# Designing a minibinder against a Massilia chaperone

The target is a chaperone from Massilia, possibly a single domain of it.

Target sequence: MMIEVEETGIAFAVRLCGTQSALARLIKHTPQAVQRWMAAGKPSKVGCKLIALALGGKVTRAQLDPDLFGPLVSV

Starting minibinder: MSELKKLSEKELEELFESVEDVDDISVLFELAEDPKIYRKIVKKNPERIKKVIRENTYKYYKKFGVSDEEIKEEIEEDLEDIEEVN

Computed backbone of the complex, before any changes:
């Protein structure tokens, strides 16, 4: 019943970092790119890799872009 | 460090001239507070921000195994965001 209540992976990642600019600094990307990803509901392919790595797996690539990374990321 | 609270467009332009990497771009973006002001400033020297984005992003992302094609696409999207201020 609570499946759709949670944020997108990108929104969750931003919340973990505190701000969009903080996430951008963490992954060496621009804040406007993070803002674009928030509006789109998912990061770029590169963004997914960097965010998952930078946050130590607290947000997975599959959570960030399920179409691209799928359910294969459970390792 | 209250002097970072609000800067004029001229002061932001001077700060932009000191930008060397994407971390500096993030600081500039925060100090401008208004994305329109940020875009106005970077549009006056688009080659500087393009160079910074291209060089830092390409070098940095190469360490994570990002392909040249993916880097190019990522940079182009960032550059379009900067230049598409109406």
């Amino acid at each position: 019943m609570m499946i759709e209540v949670e944020e997108t992976g990108i929104a969750f990642a931003v919340r973990l970092c505190g701000t969009q600019s903080a996430l951008a600094r963490l992954i060496k990307h621009t804040p406007q790119a993070v803002q674009r990803w928030m509006a789109a509901g998912k990061p770029s392919k590169v963004g997914c890799k960097l965010i998952a790595l930078a946050l130590g797996g607290k947000v997975t690539r599959a959570q960030l872009d399920p179409d691209l990374f799928g359910p294969l990321v459970s390792v | 460090m209250s002097e970072l609270k609000k800067l004029s467009e001229k002061e932001l332009e001077e700060l932009f001239e000191s930008v060397e990497d994407v971390d500096d771009i993030s600081v500039l973006f925060e100090l401008a507070e208004d994305p329109k002001i940020y875009r106005k400033i970077v549009k006056k020297n688009p080659e500087r921000i393009k160079k910074v984005i291209r060089e830092n992003t390409y070098k940095y992302y190469k360490k994570f195994g990002v392909s040249d094609e993916e880097i190019k696409e990522e940079i182009e999207e960032d550059l379009e965001d900067i230049e598409e201020v109406n």

All structures here are computed, and every effect on binding is judged from how those modelled complexes score, not from measurement.

## The binder's helices 2, 3 and 4

What happens when p.Phe29Tyr adds a hydroxyl to a ring in the binder's helix 2? The mutation is predicted to be tolerated, with essentially no change in standing. The starting design has no reliable placement on the target, whereas Tyr29 rests against the target's Pro31 and hydrogen-bonds to its Gln35. These contacts bring no overall gain, so the starting design remains the current lead.

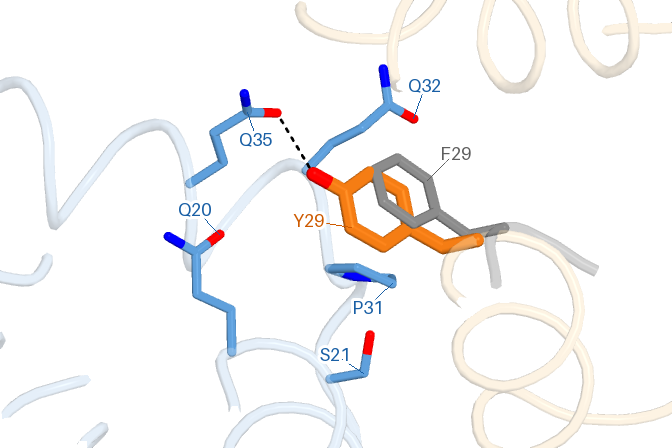
The p.Phe29Tyr site near the target's Pro31, Gln32 and Gln35, with the old side chain gray, the new one orange and target residues blue. The close-ups each come from a single predicted structure, whose polar contacts are dashed; the text counts only contacts that most of the models share.

How does the binder fare with p.Val66Lys in a loop and p.Asp78Tyr in helix 4? The pair is inferior by the score. One mutation adds a positive charge and the other replaces an acid with a ring, but neither design docks convincingly, so contacts cannot explain the decline.

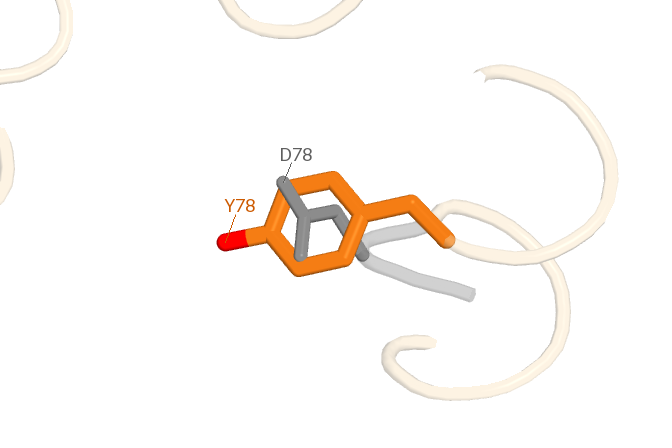
The p.Asp78Tyr site, with the old binder overlaid on the new pose and no target residue near enough to draw.

What about p.Glu74Tyr with p.Asp78Glu, both in helix 4? Predicted affinity decreases. The helix exchanges one acid for an aromatic residue and lengthens another, and the binder's position stays uncertain.

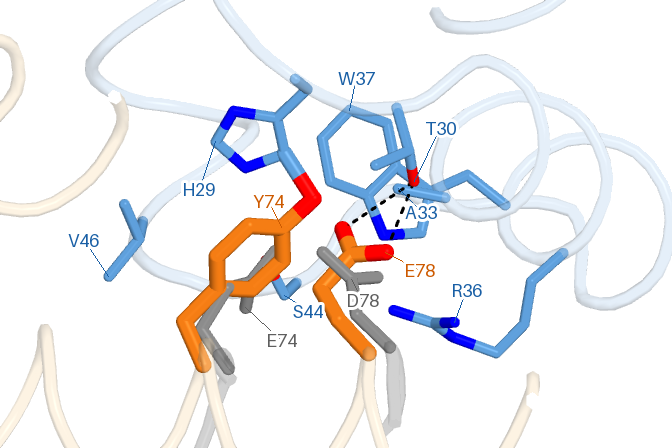
The p.Glu74Tyr and p.Asp78Glu sites among the target's His29, Thr30, Arg36 and Ser44.

The next trial combines p.Tyr60Leu in helix 3, p.Val66Leu in the loop and p.Asp81Lys in helix 4: what follows? The set is computed to be unfavorable. It removes a ring, enlarges a hydrophobic side chain and reverses a charge, but yields no trustworthy interface to inspect.

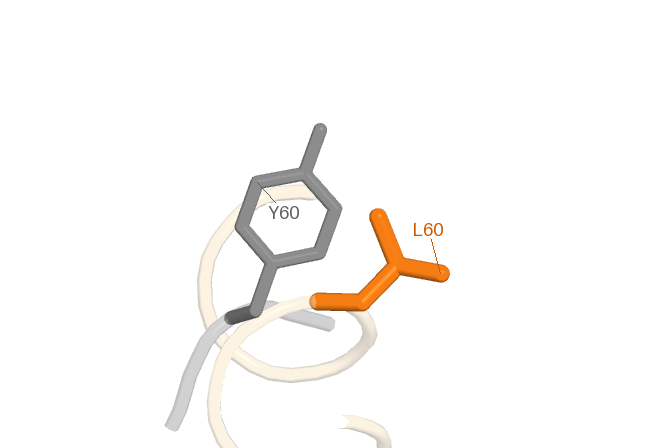
The p.Tyr60Leu site, with the old binder superimposed on the new pose and no target residue in drawing range.

And if p.Ile53Ser in helix 3 joins p.Glu70Trp and p.Asp78Leu in helix 4? The modelled interaction gets weaker. Helix 3 becomes more polar and helix 4 more hydrophobic, again without a settled pose or a way to apportion the loss. The starting design is still the current lead.

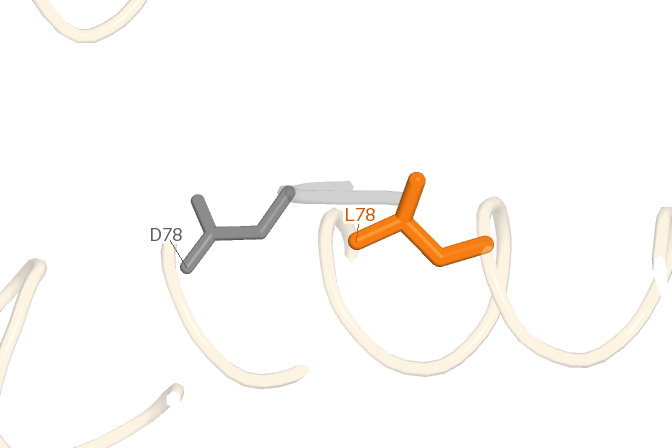
The p.Asp78Leu site, with the old binder placed on the new pose and no target residue close enough to show.

## Around the target's Pro31 and Gln32

What does p.Phe29Ala do by cutting the helix 2 ring down to a methyl group? It is predicted to be advantageous, and this variant becomes the current lead. The binder now takes a defined position, with Ala29 against the target's Pro31. Tyrosine reaches that proline too without helping, so a small side chain may let the helix sit more comfortably.

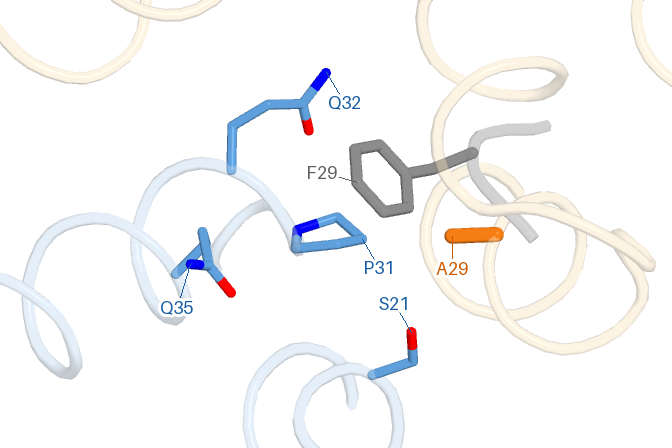
The p.Phe29Ala site beside the target's Ser21, Pro31 and Gln32.

How does p.Ser26Met, one turn earlier in the same helix, compare? It is computed to be unfavorable. The binder's Ser26 lies against the target's Arg25 and Pro31, but with methionine the docking becomes uncertain. A long hydrophobic side chain may fit poorly in that partly charged space.

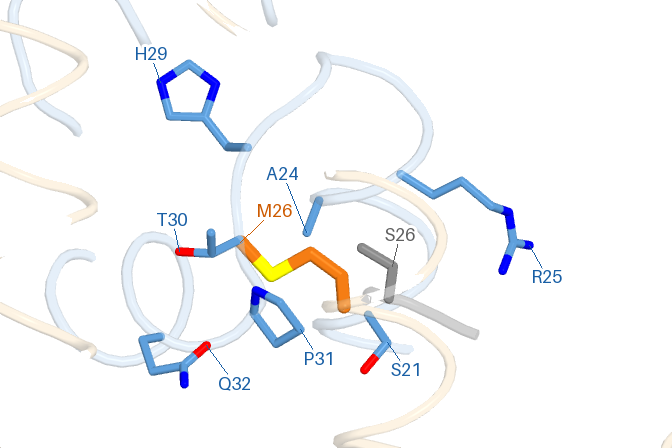
The p.Ser26Met variant overlaid on the earlier pose, near the target's Ser21, Arg25 and Pro31.

What comes of p.Ile82Leu, which shifts a side-chain branch in helix 4? Predicted affinity decreases sharply. The binder's Ile82 only grazes the target's Gln32, yet the leucine variant has no dependable pose. So light a contact does not explain so large a loss, and Ile82 stays.

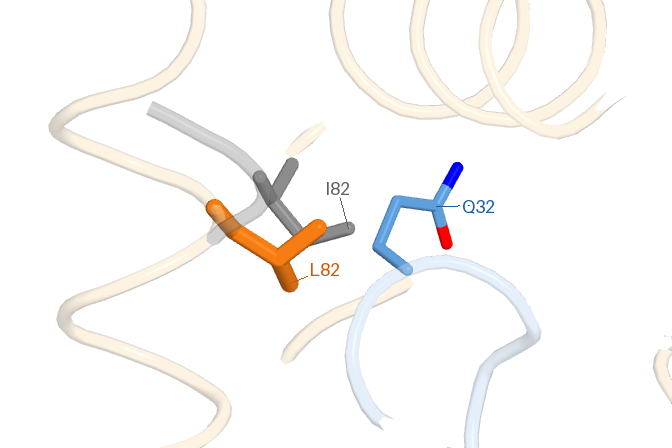
The p.Ile82Leu site next to the target's Gln32.

## Helix 4 and the target's Thr30, Arg36 and Lys45

What is the effect of replacing an acid with a neutral amide through p.Asp78Gln? The modelled interaction gets stronger, and the mutation is carried forward. The binder's Asp78 forms a salt bridge with the target's Arg36. Gln78 instead packs against the target's His29 and Ala33 and hydrogen-bonds to Thr30, including its backbone.

Elsewhere, the binder's Ile25 and Ser26 gain contact with the target's Pro31 and Ser21 respectively, while the binder's Tyr60 leaves the target's Leu50. Glutamine's reach and ability to both donate and accept hydrogen bonds plausibly suit this site. The earlier tyrosine, glutamate and leucine came with other mutations on a different lead, so they offer no clean comparison.

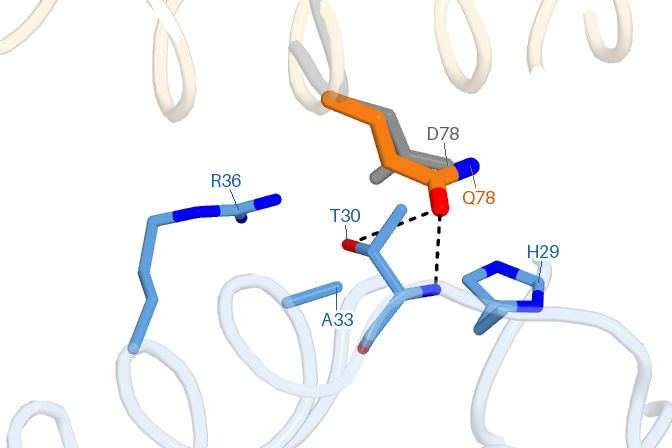
The p.Asp78Gln site with the target's His29, Thr30, Ala33 and Arg36.

How do p.Ala29Ser in helix 2, p.Asn56Pro in helix 3 and p.Glu70Asp in helix 4 work together? They are predicted to be damaging. Ser29 only brushes the target's Pro31, where alanine packs, and Pro56 loses asparagine's faint contact with the target's Lys28. Asp70 turns a glancing approach to the target's Lys45 and Val46 into a salt bridge with Lys45, and the binder's Gln78 adds packing against the target's Thr30. Looser packing at position 29 or a proline straining helix 3 could outweigh these gains, but the trial cannot separate them.

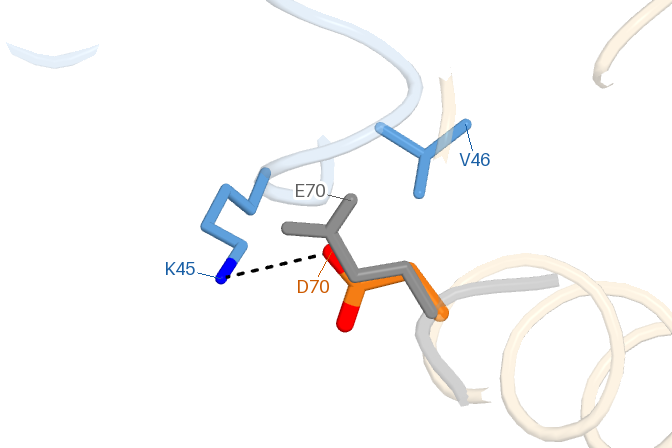
The p.Glu70Asp site facing the target's Lys45 and Val46.

Where do p.Pro46Lys in helix 3 and p.Glu77Gln in helix 4 leave the design? It is superior by the score, and both enter the current lead. Binder position 46 has no lasting target contact as either residue, though lysine generally suits a helix better. Gln77 packs against the target's Arg36 in place of glutamate's salt bridge, and the binder's Ser26 picks up contact with the target's Pro31. Either mutation could be responsible.

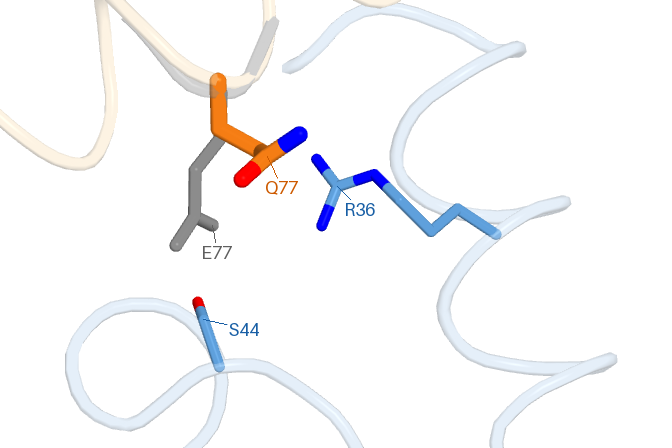
The p.Glu77Gln site near the target's Arg36 and Ser44.

## Near the target's Arg25 and Lys28

What happens when p.Ser26Glu puts an acid in helix 2? Predicted affinity decreases. Serine packs against the target's Ser21, Arg25 and Pro31; glutamate keeps only Arg25 from that set and forms a salt bridge with the target's Lys28. The binder's Asp23 also loses its contact with Arg25. The new charge pair apparently does not repay the lost packing.

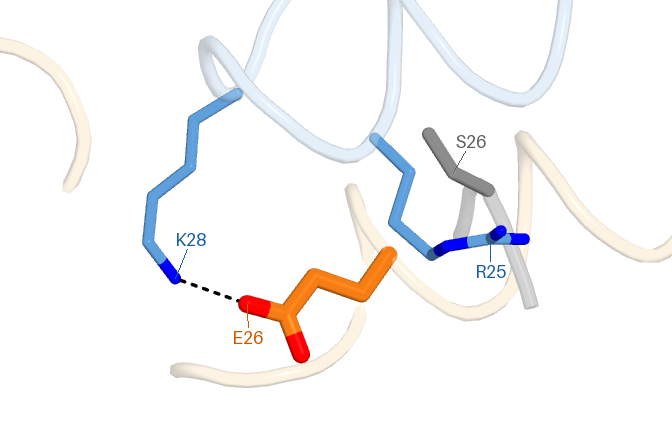
The p.Ser26Glu site by the target's Arg25 and Lys28, with the old binder overlaid on the new pose.

And the opposite charge, p.Ser26Lys? This variant is inferior by the score. Lys26 likewise retains only the target's Arg25, and it brings positive charge to a positive patch. The binder's Asp21 loses its salt bridge to the target's Lys28, Ile25 replaces Val22 against the target's Lys28 and His29, and the binder's Ala32 meets the target's Pro31. Methionine, glutamate and lysine all fall short, which suggests that length matters here.

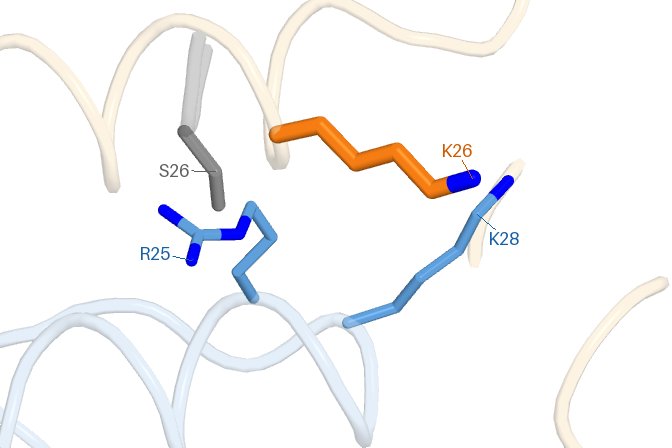
The p.Ser26Lys site by the target's Arg25 and Lys28, with the old binder superimposed on the new pose.

What results from p.Asp34Asn in a loop together with p.Thr57Val in helix 3? The pair is computed to be unfavorable. Binder position 34 makes no steady contact before or after, and position 57 skims the target's Lys28 either way. The changes lie elsewhere: the binder's Asp21 loses its salt bridge to that lysine, and Val22 leaves the target's His29 and Thr30. Meanwhile the binder's Ile25 gains the target's Lys28 and His29, and Ala29 makes a backbone hydrogen bond with the target's Ser21. These shifts point to neither mutation in particular.

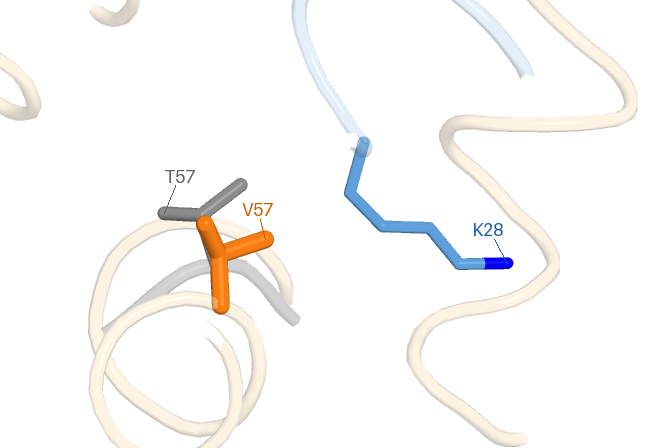
The p.Thr57Val site beside the target's Lys28.

What if p.Thr57Val comes instead with p.Ser26Asp in helix 2 and p.Tyr61Ala in helix 3? Predicted affinity increases, and all three join the current lead. Asp26 gives up serine's contacts with the target's Ser21 and Pro31, keeps Arg25 and forms a salt bridge with Lys28. Val57 lightly touches the target's Lys28 and now His29. The binder's Tyr61 hydrogen-bonds to the target's His29 and Lys28 backbone and packs against both residues and Leu50, whereas Ala61 merely grazes Leu50.

Around the target's Lys28, the binder's Asp24 takes over the salt bridge from Asp21, and Ile25 takes over Val22's packing there and on the target's His29. Removing the ring may make room for this arrangement, and aspartate may fit better than the longer glutamate, which makes the same contacts. No mutation is isolated, so the gain belongs to the combination.

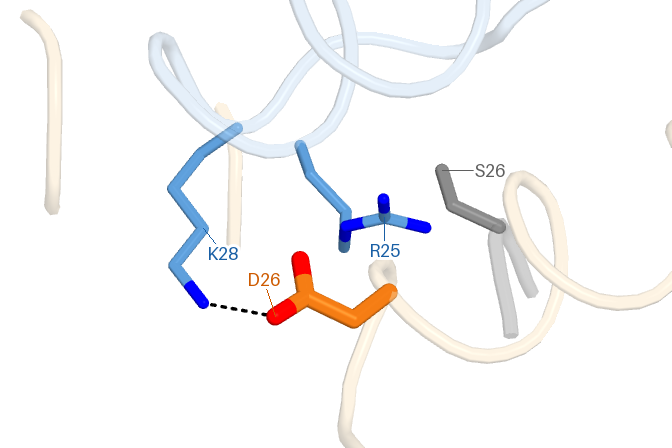
The p.Ser26Asp site with the target's Arg25 and Lys28, the old binder overlaid on the new pose.

## The target's Gln32 and Lys45

What does removing a hydroxyl from helix 3 with p.Tyr38Phe do? The modelled interaction gets much weaker. The binder's Tyr38 packs against the target's Pro31 and Gln32 and hydrogen-bonds to Gln32; phenylalanine keeps only Pro31. The binder's Leu28, Phe64 and Gln78 also lose contacts, with the target's Pro31, Lys49 and Thr30 respectively. A new salt bridge from the binder's Glu70 to the target's Lys49 and packing of its Asp81 against the target's Arg36 do not compensate. The hydroxyl probably helps hold the whole binder in register.

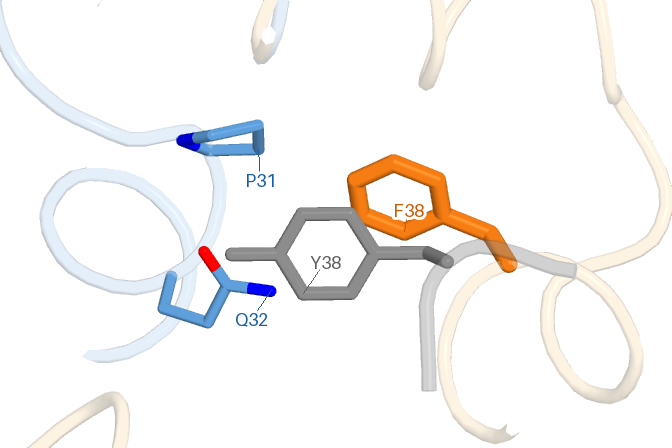
The p.Tyr38Phe site against the target's Pro31 and Gln32.

How does the design respond to p.Val57Met in helix 3 and p.Glu70Lys in helix 4? They are predicted to be severely damaging. In the current lead, Val57 skims the target's Lys28 and His29, and Glu70 forms a salt bridge with the target's Lys45. The variant cannot be placed reliably. Repulsion between lysines is a plausible cause, though crowding by methionine could contribute.

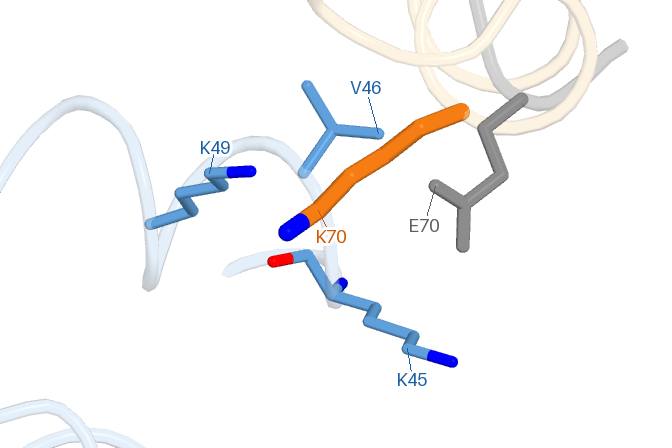
The p.Glu70Lys site near the target's Lys45, Val46 and Lys49, with the variant overlaid on the earlier pose.

## What this target wants from a binder

The best design overall carries p.Ser26Asp, p.Phe29Ala, p.Pro46Lys, p.Thr57Val, p.Tyr61Ala, p.Glu77Gln and p.Asp78Gln. It is far superior to the start by the score, and its interface is predicted with confidence.

Final minibinder: MSELKKLSEKELEELFESVEDVDDIDVLAELAEDPKIYRKIVKKNKERIKKVIRENVYKYAKKFGVSDEEIKEEIEQQLEDIEEVN

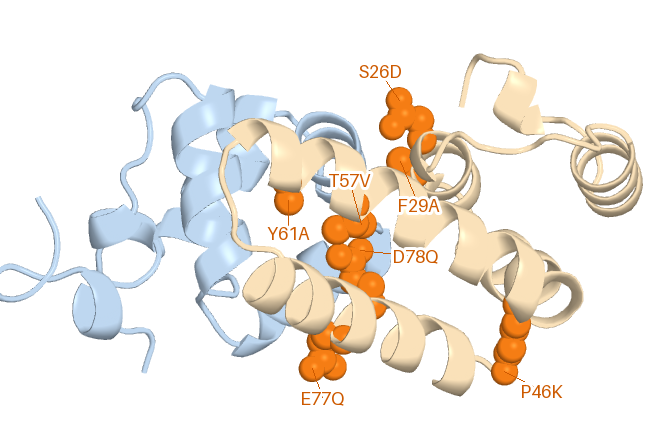
The final complex, with the target pale blue, the binder pale orange and side chains that differ from the start as orange spheres.

The predictions favor acids facing the target's basic residues: binder Asp24 and Asp26 at Lys28, Glu30 at Arg25, Glu70 at Lys45 and Asp81 at Arg36. They also favor precise hydrogen bonding, most clearly from binder Tyr38 to the target's Gln32 and from binder Gln78 to its His29 and Thr30. The binder's Glu74 adds bonds to the target's His29 and Ser44.

Nonpolar packing completes the modelled interface, though most of it is not tested in isolation. The binder's Leu28 and Ala32 cover the target's Pro31, Ile25 meets its Lys28 and His29, and Ile53 its Thr30. The binder's Tyr60, Phe64 and Val66 lie along the target's Ile27, Val46, Leu50 and Leu53. A small alanine suits binder position 29, now against the target's Ser21 and Arg25.

The predictions argue against long side chains at binder position 26, losing the hydroxyl at 38, leucine at 82, and lysine at 70 together with methionine at 57. They do not reward salt bridges for their own sake: Glu26 gains one and falls behind, while Gln78 gives one up and moves ahead.